# Antibody Fv substitutions against a HigA family antidote protein

The target was the HigA family addiction module antidote protein from Aurantiacibacter aquimixticola.

Target sequence: MHPSLISHPGPWMLRTFLEPYNISVTEMAKHIGVSRQNMSALLNGRSAMSARMALSFEKAFGVKADTLLRMQVAYDLAQLKLKGEEPDVKRLECVG

Starting Fv, with heavy (HC) and light (LC) chains each numbered sequentially: VH: QVQLVESGGGVVQPGGSLRLSCAASGFTFSSFAMHWVRQVPGKGLEWVAIIWKDGSEKYYADSVQGRFTISRDNSKKTLFLRMNSLRAEDTAVYYCAKAADGYPGLDYWGQGTLVTVSS VL: DIQMTQSPSTLSASVGDRVTITCRASQGSLLGAAWYQQKPGKAPKLLIYKADNLESGVPSRFSGSGSGTEFTLTITSLQPEDFATYYCQQGVIILTFGQGTKVEIK

Structure prediction before any mutation:
């Protein structure tokens, strides 16, 4: 998949699970038990999906926590490629 | 007053097709996701499909995936369900239902339209 | 995939009784369950959302409770118009309904 097509799990949760019922960021934060600022940062893709938050979304919506965490990993790797920030590291050679 | 009125139900043979419509009034139709839910007479409720308010995303129950298509026309305030390759187990009353505002749930339902699949 | 099981399947009661219907889910939900009432030949009507919130226009004799995997609907002082089938529901995108509980006159 092209790196530009890989979604951050936060905005994906906002679009997929909150938008159909017009659930606000404030209400979602209240439900999960985190600050509105923390929830907003995640749902807008400004912060990473943590394991604790992924479990909270699983408990709230039934989406698998490991799916959300894999999305975050894929997103992080894709962003390095899109920004041209891949490390310049050569493969180590085995001697033997 | 919110109203949802389904139409297009009828009797069809196995393998046939039908298109259901749901006319919406009394609310800003384009602001809400919409669902189809069905009920075999004398049985429980079974969720069928959802469509986002702008039509960008659609999801289906496994039992209808690949055979049914949900769609909407926001300018005409109408929800649709195209049903192809109909089977006897698709016989049911089909309801359209509106996603609630601010919480998960289906706050308004139409009266339903009966689809009978028999030879 | 959430499985929802209601108990009892049928409940016989008299006007004025307190009745309780239980719904158990295979997975917990922080958003709770919704409850619907359905009378014969009619569409379901939303009663309770997010486990314990009354939908507008629903009589106060209805109440919901529960969290995690177990939810209850209670009707205090059952009225003649409350004889109906009740369904619990979970899910946001893919919805799952319980099999229903028919409340009948004794």
């Amino acid at each position: 998949m092209h790196p530009s097509l890989i979604s951050h799990p936060g905005p994906w949760m906002l679009r997929t699970f909150l938008e159909p019922y017009n659930i606000s960021v404030t209400e979602m934060a209240k439900h999960i038990g985190v600050s509105r600022q923390n929830m907003s940062a995640l749902l807008n893709g400004r912060s990473a999906m943590s394991a604790r938050m992924a479990l909270s979304f699983e408990k709230a919506f039934g989406v698998k926590a490991d799916t959300l965490l894999r999305m975050q990993v894929a997103y992080d790797l894709a962003q390095l490629k899109l920004k041209g920030e891949e490390p310049d590291v050569k493969r180590l050679e085995c001697v033997g | 007053q919110v109203q949802l009125v389904e139409s297009g139900g009828g009797v069809v043979q196995p393998g046939g097709s039908l298109r259901l419509s749901c006319a919406a009034s009394g609310f800003t139709f384009s602001s809400f996701a919409m669902h189809w839910v069905r009920q075999v007479p004398g049985k429980g409720l079974e969720w069928v499909a959802i469509i986002w308010k702008d039509g960008s995303e659609k999801y289906y129950a496994d039992s209808v995936q690949g055979r049914f298509t949900i769609s909407r026309d926001n300018s005409k305030k109408t929800l649709f369900l195209r049903m192809n390759s109909l089977r006897a187990e698709d016989t049911a009353v089909y309801y359209c239902a509106k996603a609630a505002d601010g919480y998960p749930g289906l706050d308004y339902w139409g009266q339903g339209t009966l689809v009978t699949v028999s030879s | 995939d959430i499985q929802m099981t209601q108990s009892p399947s049928t409940l016989s009661a008299s006007v004025g009784d307190r009745v309780t219907i239980t719904c158990r889910a295979s997975q917990g939900s922080l958003l709770g369950a919704a409850w619907y009432q359905q009378k014969p030949g009619k569409a379901p009507k939303l009663l309770i959302y997010k486990a314990d919130n009354l939908e507008s226009g629903v009589p106060s004799r209805f109440s919901g409770s529960g969290s995690g995997t177990e939810f209850t609907l209670t009707i205090t002082s059952l009225q003649p118009e409350d004889f109906a089938t009740y369904y619990c529901q979970q899910g946001v995108i893919i919805l799952t309904f319980g099999q229903g509980t028919k409340v009948e006159i004794k």

Each reported effect rests on a computed assessment of a predicted structure, and nothing was measured.

## HC K53L

HC K53L, in CDR-H2, was disfavored by the calculation. The lysine had rested against target E19, whereas leucine found no stable partner. HC D54 also moved away from the like-charged E19, but that relief evidently did not compensate. A long, positive side chain probably suited this polar edge better. The starting design remained the parent.

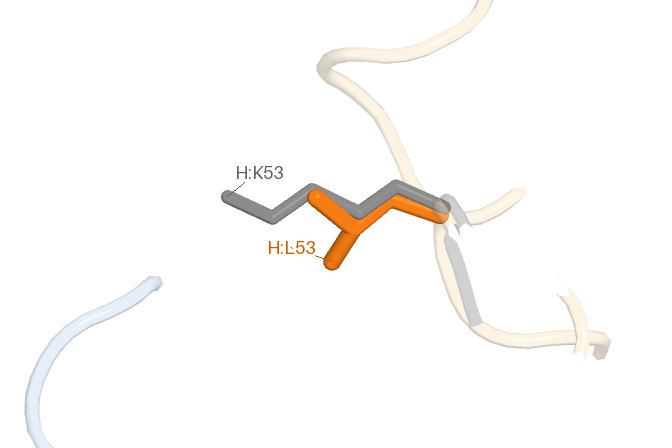
HC K53L with the old binder overlaid on the new pose, old side chain gray and new orange; target residues, blue in these close-ups, are too distant to appear. Only one of the repeated predictions is pictured each time, with dashes for its possible hydrogen bonds; some don't hold up in repeat predictions, and the text doesn't count them.

## HC G102L

HC G102L, in CDR-H3, gave a predicted gain and became the parent. The position kept its backbone hydrogen bond to target Y21, and the changes came elsewhere. HC P104 gained packing on Y21, LC S29 reached target F61, and LC L31 formed a backbone hydrogen bond with target A60, while LC L30 lost its packing on target K59 and A60. The benefit may have come from this resettling of the loops.

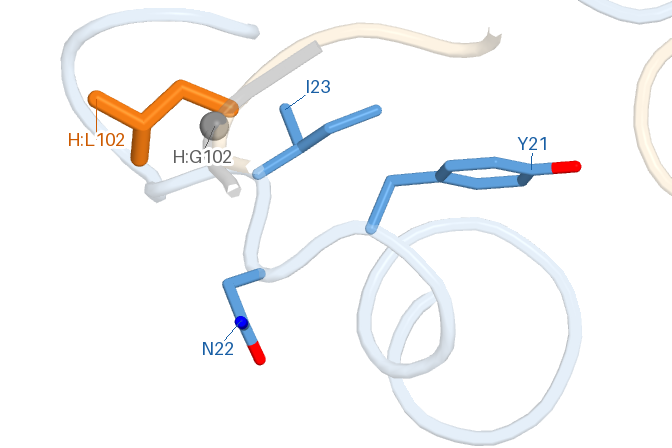
HC G102L beside target Y21, N22 and I23.

## HC D101G

A large predicted loss followed HC D101G. In the parent, this CDR-H3 aspartate hydrogen-bonded to target N22; with glycine, the complex could not be placed reliably. Removing the side chain may have cost both a contact and some loop rigidity.

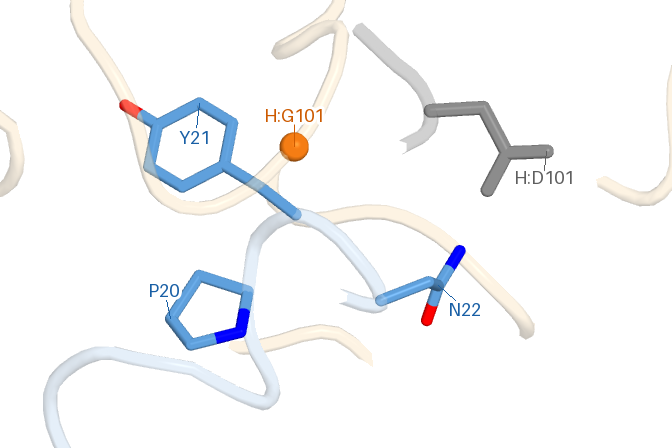
HC D101G overlaid on the parent's pose, near target P20, Y21 and N22.

## HC W52T, HC P104F and LC V92S

The calculation strongly disfavored HC W52T with HC P104F and LC V92S, and no dependable binding mode emerged. HC W52 had covered target T16 and P20 and bonded to the R15 backbone. HC P104 had lain against target Y21 and I23, and LC V92, in CDR-L3, against target F17, Y21 and F61. Three nonpolar contact points changed size or polarity at once, so none could be singled out.

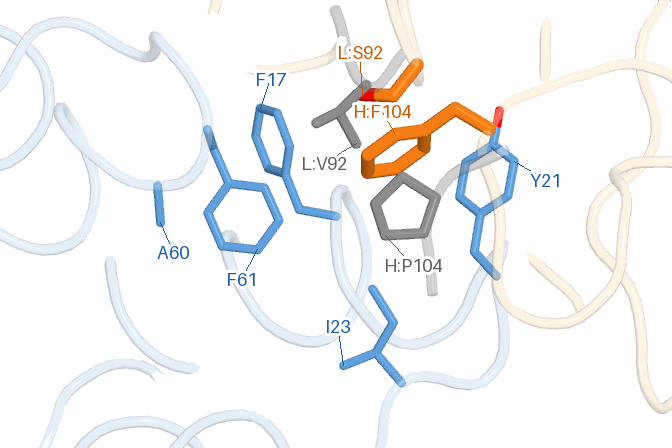
LC V92S and HC P104F with target F17, Y21, I23, A60 and F61.

## LC L30D

LC L30D, in CDR-L1, was favored by the calculation. Leucine had offered only a backbone hydrogen bond to target K59. Aspartate kept it, added another to target A60, and both packed and formed a salt bridge with K59. An acidic residue plausibly made better use of this lysine-bearing helix end. The new parent carried HC G102L and LC L30D.

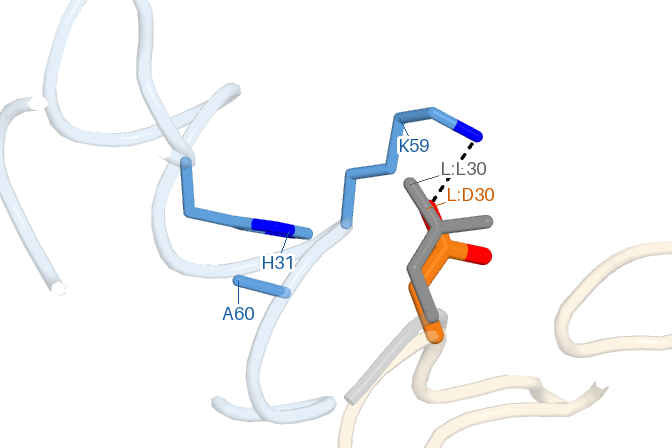
LC L30D with target H31, K59 and A60.

## HC D101N, LC G32A and LC I93F

Together, HC D101N, LC G32A and LC I93F produced a predicted loss. Asparagine preserved the hydrogen bond to target N22, but alanine lost the glycine's faint contact with target A60. Phenylalanine stayed on target F17 while trading P20 for T16, and HC P104 slipped off target I23. The disturbed packing could explain the loss, though no substitution was isolated.

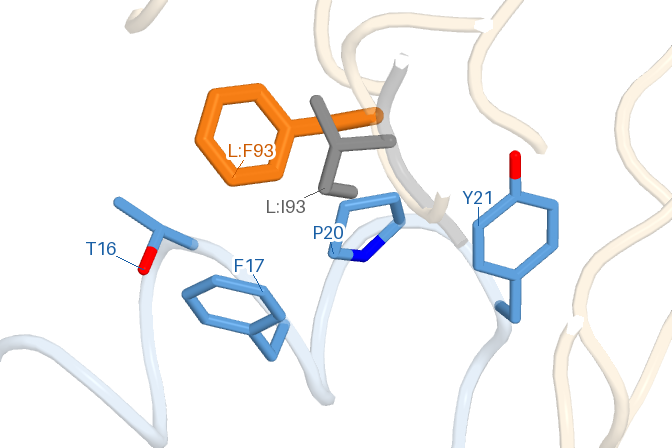
LC I93F with target T16, F17, P20 and Y21.

## LC I93L

LC I93L left the prediction essentially unchanged, and the parent stayed. Like phenylalanine, leucine contacted target T16 and F17 in place of F17 and P20, while HC W52 picked up target E19. This CDR-L3 position appeared to accept either aliphatic shape against F17.

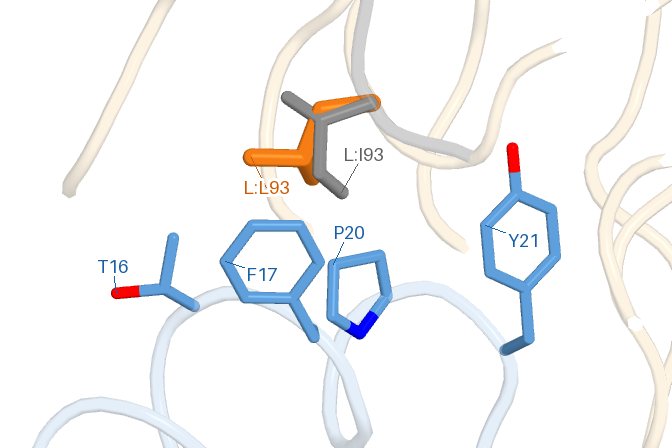
LC I93L with target T16, F17, P20 and Y21.

## HC P104L, HC G105I and LC V92N

The candidate combining HC P104L, HC G105I and LC V92N was heavily disfavored, and its placement on the target was uncertain. All three original residues bordered target Y21, the glycine only marginally. Added bulk in CDR-H3 may have crowded that ring, or the polar asparagine may have fitted poorly among target F17, Y21 and F61.

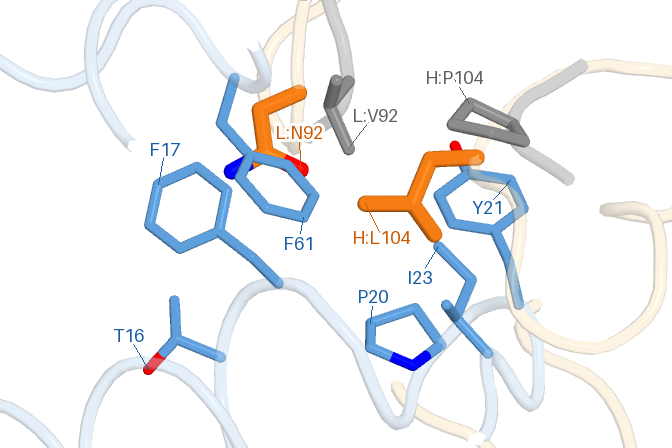
LC V92N and HC P104L overlaid on the parent's pose, near target F17, Y21, I23 and F61.

## HC W52L, HC L102R and LC D30W

HC W52L, HC L102R and LC D30W brought a predicted loss, with the Fv in a different pose. HC L52 only grazed target W12 and T16, giving up the tryptophan's hold on R15 and P20. HC R102 bonded to the backbone of target P20 instead of Y21 and lay against N22, where the leucine had by then packed on E27. LC W30 abandoned target K59 for I23, M28, H31 and F61, hydrogen-bonding to H31. These new contacts apparently did not make up for those surrendered.

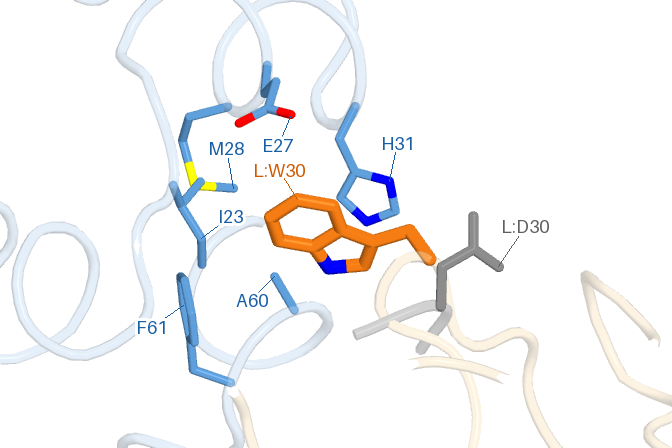
LC D30W with the old binder overlaid on the new pose, near target I23, M28, H31 and F61.

## HC Y103I, LC V92A and LC I93V

The predicted loss was large for HC Y103I with LC V92A and LC I93V, and no trustworthy pose was found. HC Y103 had only brushed target Y21 and I23, but the two LC residues had covered target F17, P20, Y21 and F61. Shortening both may have left that patch underfilled, although the tyrosine could also have supported its own loop.

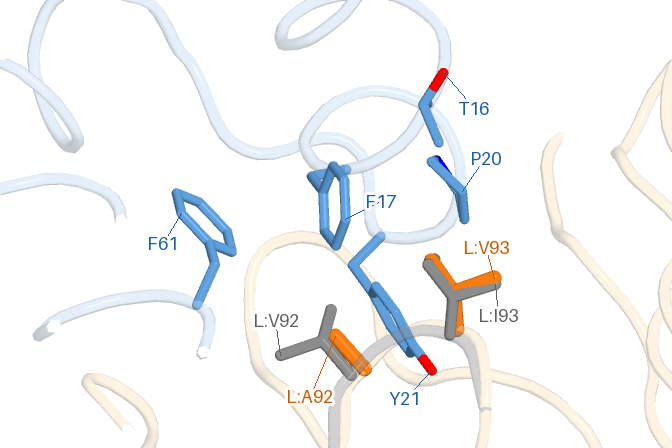
LC V92A and LC I93V overlaid on the parent's pose, near target F17, P20, Y21 and F61.

## HC F32K, HC Y103R and LC L95I

HC F32K, HC Y103R and LC L95I were sharply disfavored as a set, leaving the binding mode unresolved. The original residues made only glancing contacts, HC F32 with target N22 and the others around Y21, so contacts did not explain the result. Replacing two aromatics with positive charges may have unsettled the Fv's own loops.

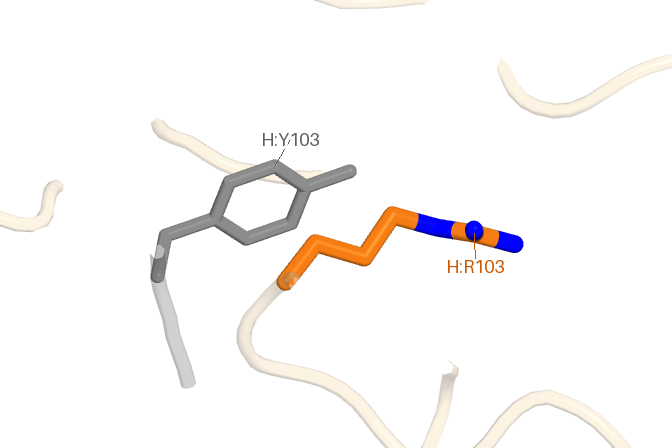
HC Y103R, with no target residue near enough to be drawn.

## HC W52Y, HC D101Y and HC L102G

The calculation favored HC W52Y with HC D101Y and HC L102G. HC Y52 kept the aromatic packing on target T16 and P20 and moved its hydrogen bond from the R15 backbone to that of T16. HC Y101 packed against target N22 in place of the aspartate's hydrogen bond. Restored HC G102 kept the backbone bond to target Y21 without the leucine's E27 contact.

HC K53 and HC D54 both withdrew from target E19, the latter easing a likely repulsion. The gain could not be assigned to one substitution, but it showed that HC L102 was dispensable in this setting. This candidate became the parent, retaining LC L30D.

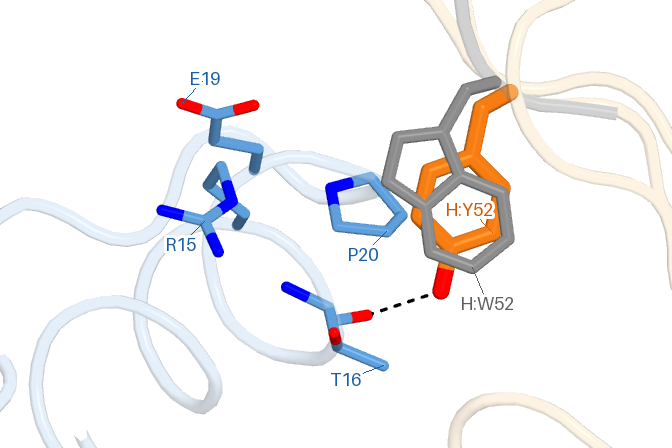
HC W52Y with target R15, T16, E19 and P20.

## HC Y52W, HC G105A and LC I93L

Combining HC Y52W, HC G105A and LC I93L led to a predicted loss. Tryptophan returned to the target R15 backbone, packing on R15, T16 and P20, and leucine again traded target P20 for T16. Alanine, like glycine, scarcely reached target Y21, but neighboring HC P104 lost target I23. Since LC I93L had been neutral in an earlier parent, the HC substitutions were the likelier causes.

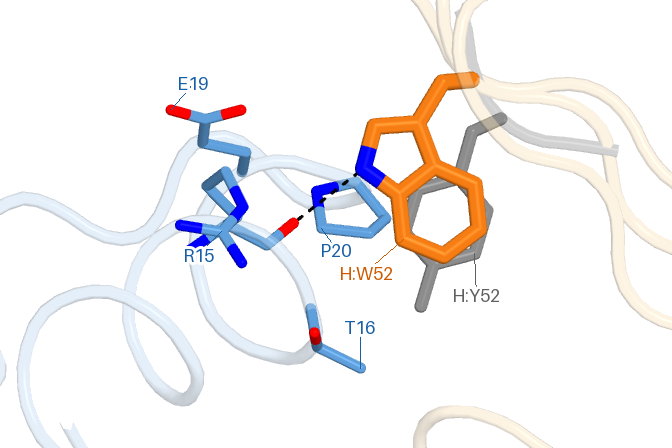
HC Y52W with target R15, T16, E19 and P20.

## HC Y59F, HC P104L and LC L31D

HC Y59F, HC P104L and LC L31D caused a steep predicted loss. HC F59 dropped a marginal contact with target T16, and HC L104 kept target Y21 but exchanged I23 for F61. LC L31 had packed on target H31, A60 and F61 and bonded to the A60 backbone; aspartate made only a hydrogen bond to H31. LC S29 lost target F61, and LC D30 its bond to A60. A charge probably suited this largely nonpolar site poorly, though the proline's removal may have contributed.

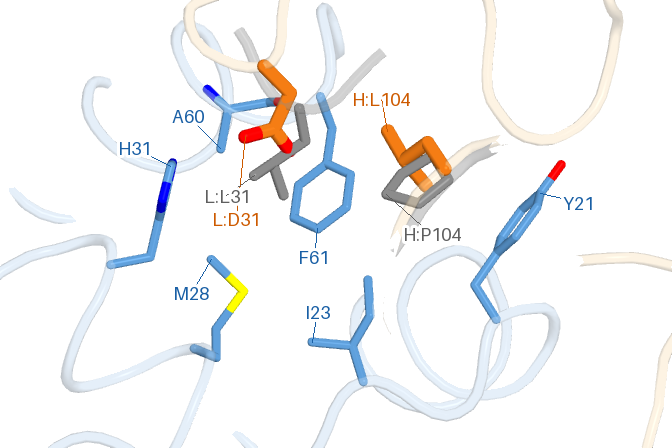
LC L31D and HC P104L with target Y21, I23, H31, A60 and F61.

## LC G32S

On its own, LC G32S was disfavored. Serine touched target A60 as lightly as glycine had, but its neighbors shifted. LC D30 lost its packing and backbone bond with target K59, LC S29 moved from target F61 to A60, and LC I93 gained target T16. Glycine may have allowed the CDR-L1 shape that fitted this helix end.

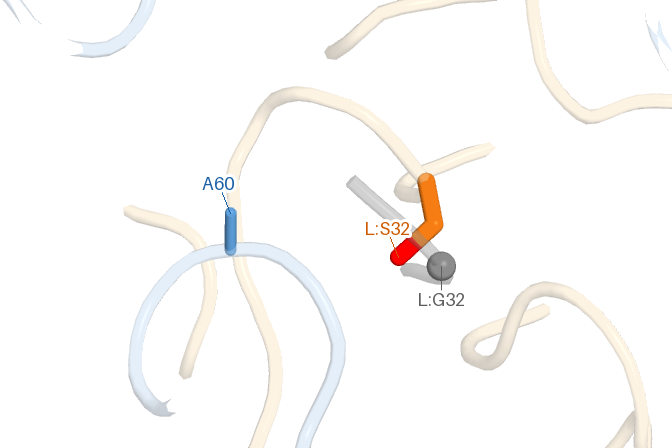
LC G32S beside target A60.

## HC F32T, HC A33I and HC G105R

The calculation weighed heavily against HC F32T with HC A33I and HC G105R, and yielded no credible complex. HC A33, in CDR-H1, had sat against target P20, while HC F32 and HC G105 lay at the fringes of target N22 and Y21. Enlarging two small residues may have obstructed this target loop, but the individual effects were unknown.

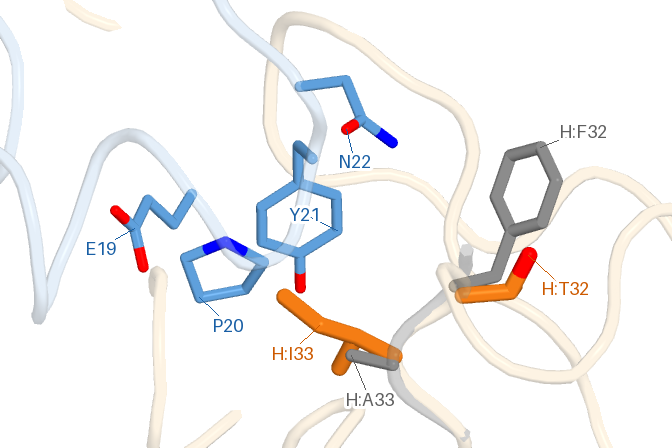
HC A33I and HC F32T overlaid on the parent's pose, near target E19, P20, Y21 and N22.

## The resulting design and the target's preferences

The best design carried HC W52Y, HC D101Y and LC L30D, with HC 102 back to glycine. It showed a large predicted gain over the start and a confidently modelled interface.

Final sequence: VH: QVQLVESGGGVVQPGGSLRLSCAASGFTFSSFAMHWVRQVPGKGLEWVAIIYKDGSEKYYADSVQGRFTISRDNSKKTLFLRMNSLRAEDTAVYYCAKAAYGYPGLDYWGQGTLVTVSS VL: DIQMTQSPSTLSASVGDRVTITCRASQGSDLGAAWYQQKPGKAPKLLIYKADNLESGVPSRFSGSGSGTEFTLTITSLQPEDFATYYCQQGVIILTFGQGTKVEIK

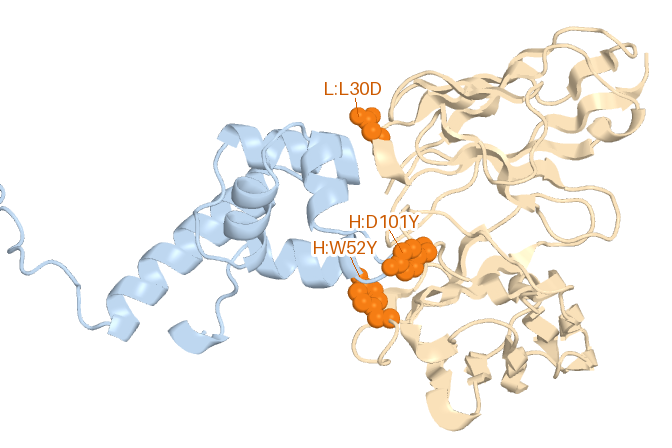
The final complex, with the target pale blue, the binder pale orange and side chains that differ from the start as orange spheres.

The predictions favored a close fit around the target's P20–I23 loop. Target Y21 was central, hydrogen-bonded by HC H35 and the backbones of HC G102 and LC V92, and flanked by HC A99 and HC P104. Target P20 was covered by small HC A33, aromatic HC Y52 and LC I93, where leucine was also tolerated against target F17. Target N22 was met by the HC S31 backbone, polar HC K53 and the ring of HC Y101.

At target H31 and K59–F61, the calculation favored nonpolar LC L31 between an acidic LC D30 and a glycine at LC 32. The final model retained the aspartate's backbone bonds and packing, though not its salt bridge to K59.

The clearest changes to avoid, each disfavored alone, were glycine at HC 101, leucine at HC 53 and serine at LC 32. Evidence from combined substitutions was less specific, but the predictions consistently went against replacing HC P104, shrinking LC V92 or making it polar, enlarging HC G105, and removing the aromatic rings at HC 32, 52 and 103.